The starting design is a 63-residue helical minibinder against head decoration protein. What is described here as a structure or an effect on binding is computed, not measured.

Target: MTVLTMSPTRGDLLKYELNASYCREAVTLKAGTNYALGSVLGRITASGKYRLSPDAEVVGDEGAEVATAVLIEAVDATAGDRTGLVVARGPAIVSKAALVFDASVDDAAKTAVKHAELSSAGIVPRDTA

Starting binder: SKEEIFKILEKWKNKSPMTKLFAEFLRQILEEEDDGIELIKENAEIFKKYSEDLIDDILKAMN

The binder's second helix, with interface positions 18 to 32, lies across target Y16, L18, Y22 and P91. E33 and D35, in the following loop, form salt bridges with target R126. The third helix, with interface positions 39 to 50, runs from target R126 past V124 and S119 to G90 and P91.

## Candidate 1

The changes are M to E at position 18, L to M at 21 and K to I at 49. M18 and L21 touch target L18, M18 also meets target Y22, and K49 hydrogen-bonds to the target's S120 backbone. Predicted affinity is far lower, and no reliable pose emerges. Placing a charge against a hydrophobic patch is one plausible cause.

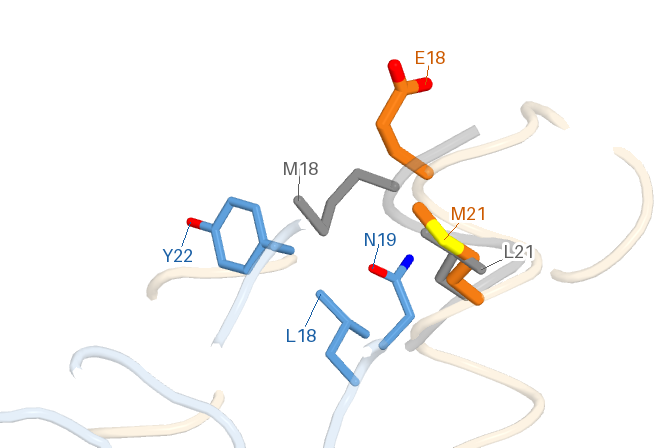
L to M at 21 and M to E at 18 near target L18, N19 and Y22, with old side chains gray, new ones orange and target residues blue. Throughout, dashed lines are the polar contacts of just the one model drawn; the description keeps to bonds found in a majority of the models.

## Candidate 2

L becomes Y at position 21, L becomes V at 39 and N becomes I at 43, replacing contacts with target L18, R126 and V124, respectively. The candidate comes out far behind in the prediction. Its placement is uncertain, so contacts cannot identify the cause.

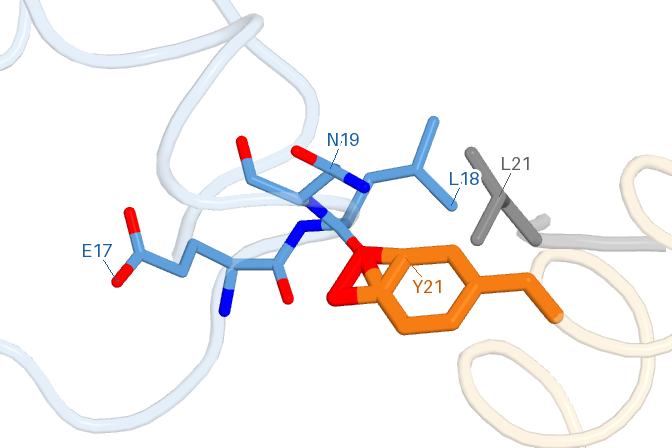
L to Y at 21 beside target E17, L18 and N19.

## Candidate 3

L to I at position 21 accompanies F to S at 22. The old residues rest on target L18 and P91. Predicted binding is much weaker, with no dependable pose. Serine probably leaves uncovered the proline surface that phenylalanine buries.

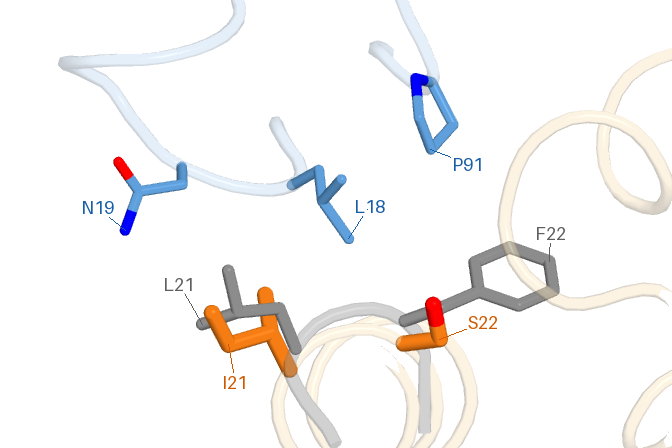
L to I at 21 and F to S at 22 near target L18, N19 and P91.

## Candidate 4

This candidate changes M to F at position 18, against target L18 and Y22, and E to Q at 33, which bonds to target Y16 and R126. Predicted affinity is higher, and both changes are carried forward. F18 keeps methionine's partners, Q33 hydrogen-bonds to both of glutamate's, and binder F22 now reaches target L18. A rigid ring may cover this nonpolar patch better, though neither change is tested alone.

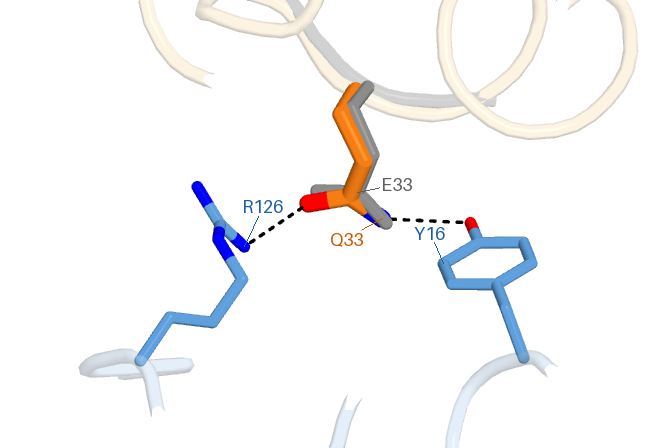
E to Q at 33 with target Y16 and R126.

## Candidate 5

F changes to Y at position 18, E to Y at 32 and I to N at 46. F18 lies on target L18 and Y22, E32 hydrogen-bonds to target Y16, and I46 touches target S119. The set is predicted to destabilize the complex greatly, leaving no credible pose. Added polarity at 18 and 46 may be costly to bury.

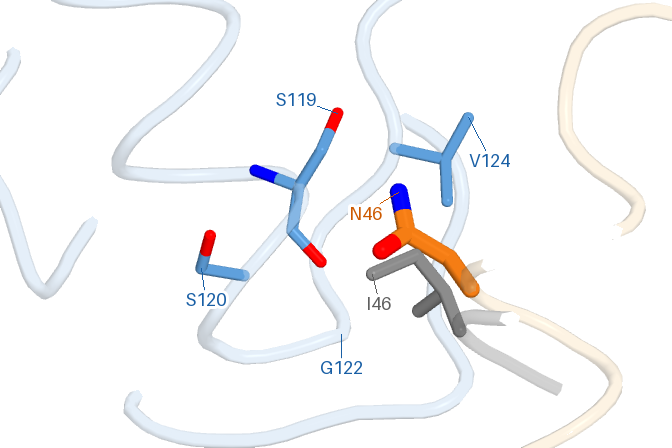
I to N at 46 near target S119, S120, G122 and V124.

## Candidate 6

Q to L at position 33 and K to T at 49 replace hydrogen bonds to target Y16, R126 and the S120 backbone. The result is inferior by the score. L33 still lies against Y16 and R126, but T49 makes no lasting contact, and binder I29 leaves target Y16. The missing hydrogen bonds are a likely cost.

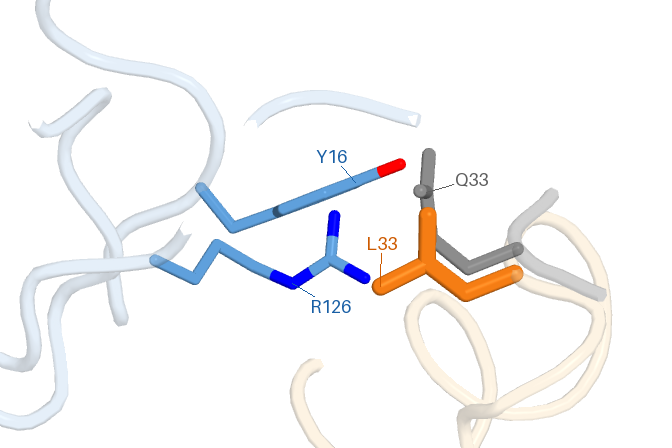
Q to L at 33 with target Y16 and R126.

## Candidate 7

The changes are Q to V at position 28, E to W at 32 and Y to S at 50. Q28 and E32 contact target Y16, while Y50 covers target G90 and P91. Predicted affinity falls sharply, and the binder has no clear placement. Losing both the ring at 50 and the hydrogen bond at 32 could explain it.

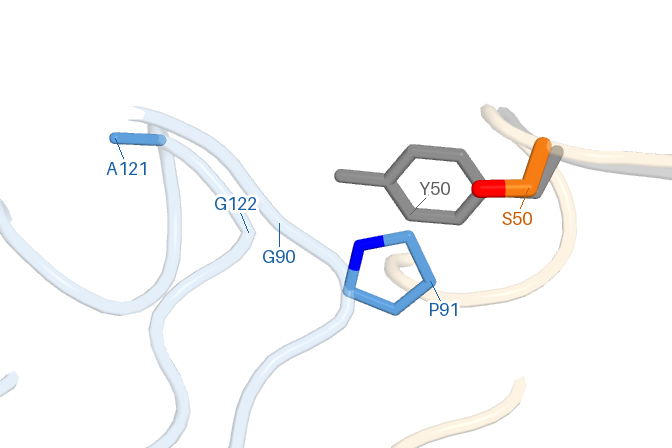
Y to S at 50 near target G90, P91, A121 and G122.

## Candidate 8

W becomes Y at position 12, in the first helix and off the interface. I becomes V at 29, against target Y16, and K becomes I at 49, the partner of the target's S120 backbone. Predicted binding is weaker. V29 still meets Y16, but I49 has no steady partner, and binder F22 and F25 lose target L18 and A92. Looser packing and the lost bond may both contribute.

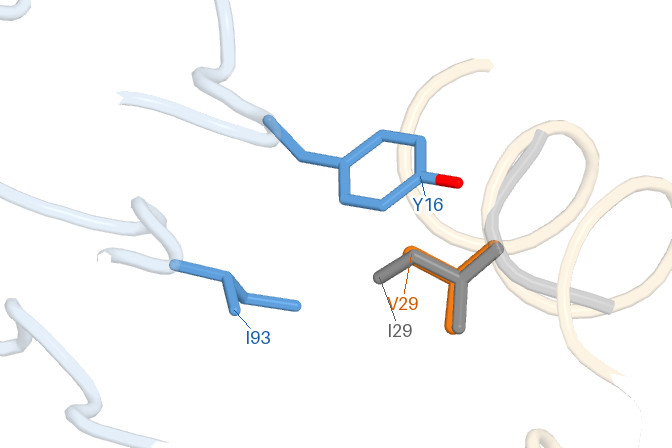
I to V at 29 with target Y16 and I93.

## Candidate 9

F to I at position 18, F to Y at 22 and N to R at 43 alter residues touching target L18, Y22, P91 and V124. The candidate is greatly inferior by the score and lacks a trustworthy pose. A new hydroxyl and a bulky charge may suit these nonpolar surfaces poorly.

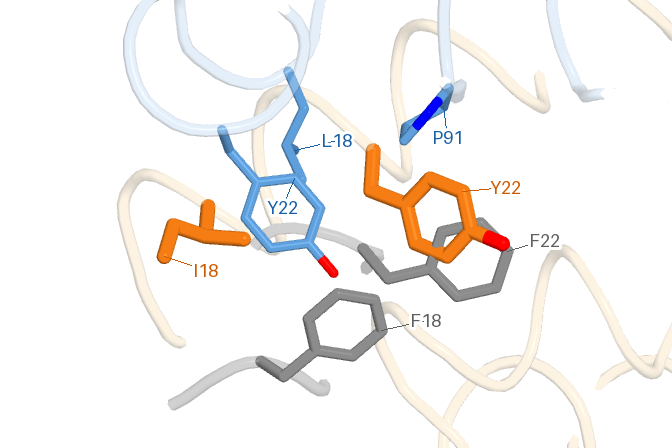
F to Y at 22 and F to I at 18 near target L18, Y22 and P91.

## Candidate 10

D changes to M at position 35, N to S at 43 and I to P at 46. The old residues meet target R126, V124 and S119, respectively. This comes out behind in the prediction. M35 loses the salt bridge, while S43 and P46 both touch V124. Contacts shift in both directions elsewhere, and proline may strain the third helix.

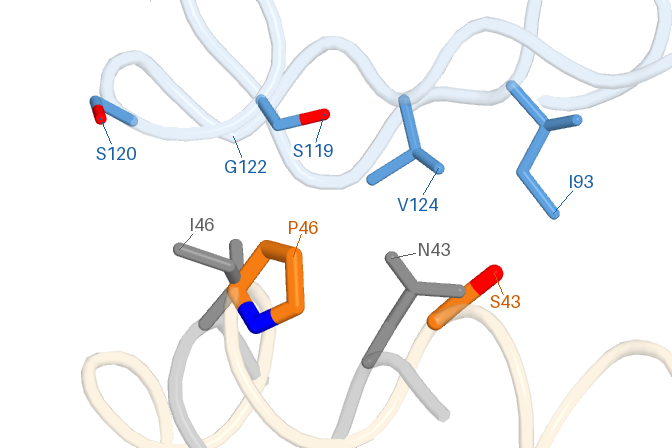
I to P at 46 and N to S at 43 near target I93, S119, S120, G122 and V124.

## Candidate 11

Q becomes K at position 28, L becomes I at 39 and N becomes V at 43, against target Y16, R126 and V124, respectively. The combination is predicted to stabilize the complex and becomes the best design so far. Each position keeps its partner. Binder E42 gains a salt bridge to target R126 as Q33 releases it, and binder I46 reaches target V124. Compact hydrophobic side chains may seat the third helix more snugly.

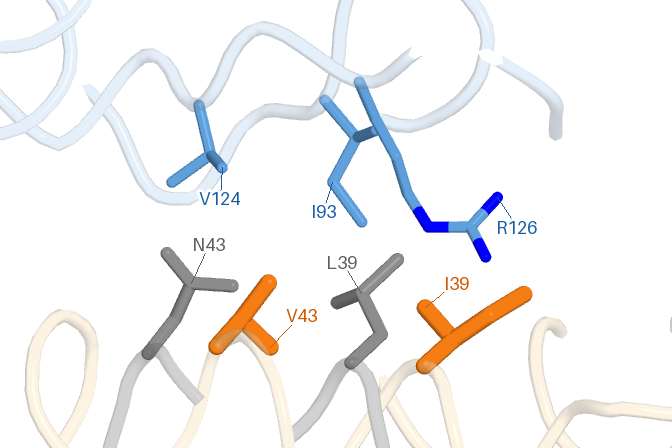
L to I at 39 and N to V at 43 near target I93, V124 and R126.

## Candidate 12

The changes are D to Q at position 35, I to M at 37 and E to D at 42. D35 and E42 pair with target R126, and I37 makes no stable target contact. Predicted affinity is about the same, and the changes are not kept. Q35 and M37 stay off the target while D42 retains its salt bridge, suggesting that one acidic partner is enough.

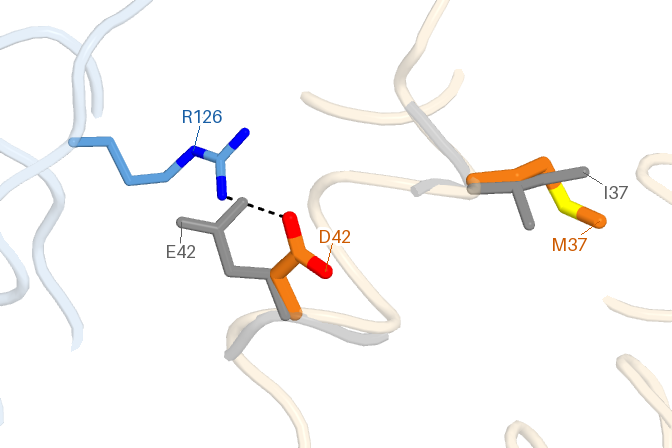
E to D at 42 and I to M at 37, with target R126.

## Candidate 13

Q to W at position 33, E to D at 42 and K to M at 49 replace partners of target Y16, R126 and the S120 backbone. Predicted binding is far weaker. W33 and D42 keep those partners, but M49 trades its hydrogen bond for contact with target G122. Binder F25 and F47 lose some packing, and D35 its salt bridge, perhaps because tryptophan's bulk shifts the fit.

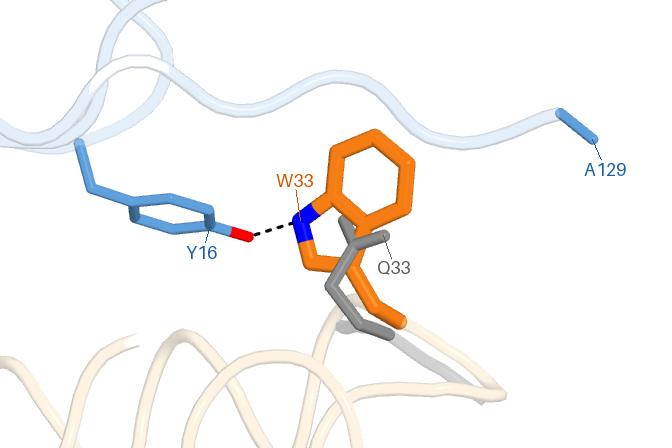
Q to W at 33 near target Y16 and A129.

## Candidate 14

F becomes L at position 18, T at 22 and Q at 25. Together these rings cover target Y16 to L18, Y22, P91 and A92. The candidate trails badly in the prediction, without a convincing pose. Removing so much aromatic surface probably dismantles the hydrophobic center of the interface.

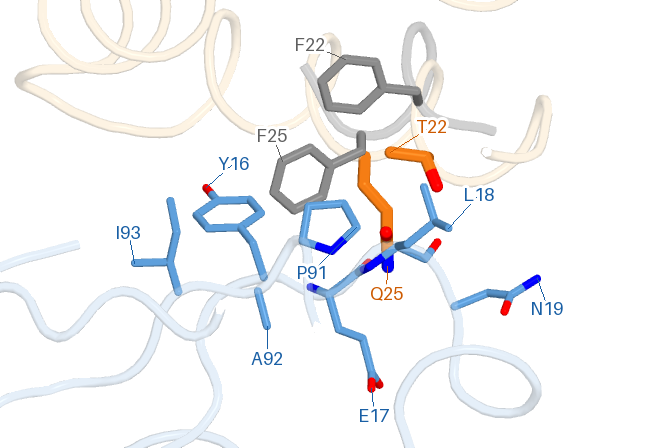
F to Q at 25 and F to T at 22, laid onto the earlier design's pose near target Y16, L18, P91 and I93.

## Candidate 15

N changes to D at position 14, in a loop off the interface, F to L at 22, on target L18 and P91, and V to N at 43, on target V124. Predicted affinity is lower. Binder L22 no longer reaches target P91. N43 still touches V124, but the E42 and I46 contacts gained in candidate 11 disappear, hinting that valine supports them.

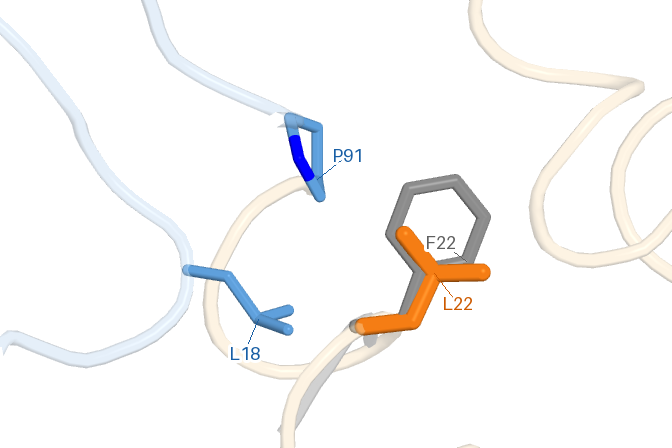
F to L at 22 with target L18 and P91.

## Candidate 16

Q to W at position 33 joins I to Y at 46. Q33 hydrogen-bonds to target Y16, and I46 sits against target S119 and V124. The pair is predicted to destabilize the complex severely, and no firm pose results. Either large ring could crowd the interface.

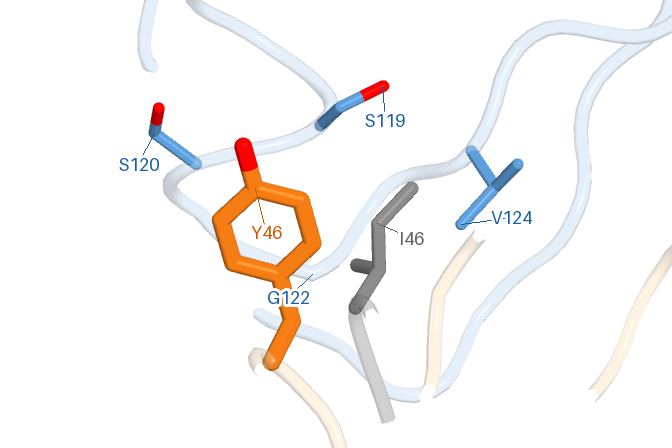
I to Y at 46 near target S119, S120, G122 and V124.

## Candidate 17

E becomes V at position 32 and Y becomes W at 50. E32 hydrogen-bonds to target Y16, while Y50 covers target G90 and P91 and bonds to the G90 backbone. The result is far inferior by the score, with its pose unresolved. Valine cannot supply a side-chain hydrogen bond, and tryptophan may not reproduce tyrosine's fit.

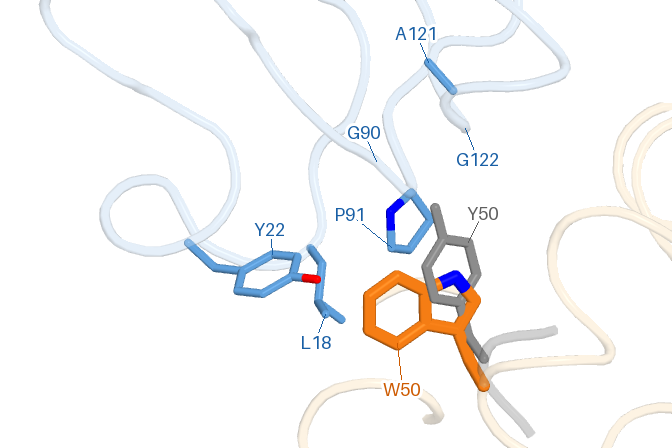
Y to W at 50 near target L18, Y22, G90, P91, A121 and G122.

## Candidate 18

The changes are W to Y at position 12, N to D at 14 and D to Q at 35. Only D35 has a steady target contact, its salt bridge with R126. The candidate comes out ahead in the prediction, and all three changes are kept. None of the new residues holds a target contact, and binder F22 loses target L18, so the contacts do not explain the gain.

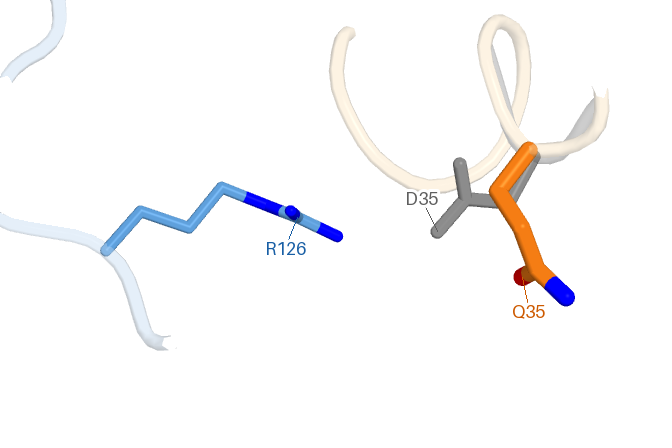
D to Q at 35, with target R126.

## Candidate 19

F changes to Y at position 18, I to T at 46 and F to L at 47. F18 touches target L18 and Y22, I46 touches target S119 and V124, and F47 spans target P91, I93, G122 and V124. Predicted binding is much weaker. T46 keeps its partners, but Y18 loses target Y22, L47 loses target I93 and G122, and binder Y50 loses its backbone bond. Small gains elsewhere apparently cannot replace this coverage.

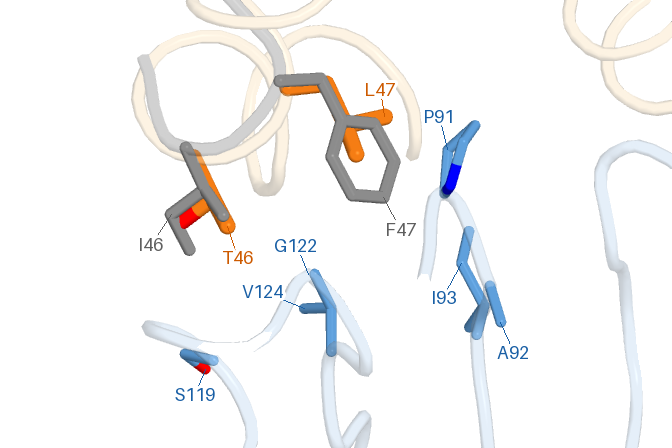
F to L at 47 and I to T at 46 near target P91, I93, S119, G122 and V124.

## The resulting design

Candidate 18 is the best overall, with a confidently modelled interface and far higher predicted affinity than the start. It carries Y12, D14, F18, K28, Q33, Q35, I39 and V43.

Final binder: SKEEIFKILEKYKDKSPFTKLFAEFLRKILEEQDQGIEIIKEVAEIFKKYSEDLIDDILKAMN

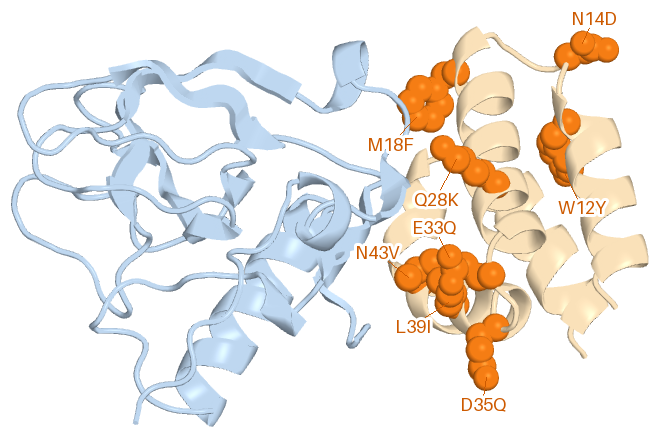
The final complex, with the target pale blue, the binder pale orange and side chains that differ from the start as orange spheres.

## What the predictions favor

Because changes come in groups, preferences at single positions remain inferences. The predictions favor phenylalanine at binder positions 18, 22, 25 and 47, with L21, over the hydrophobic surface formed by target L18, Y22, P91 and I93. Compact nonpolar I39, V43 and I46 suit the stretch along target R126, V124 and S119, while K28 and I29 lie against target Y16.

Around that center, they favor hydrogen bonds from binder E32 and Q33 to target Y16, and from K49 and Y50 to the target backbone at S120 and G90. An acid at binder position 42 serves target R126, and a second at 35 appears dispensable. They disfavor shrinking the central rings or making them more polar, adding bulky rings at 32, 33 or 46, and replacing L21, K49 or Y50 with any of the residues tried.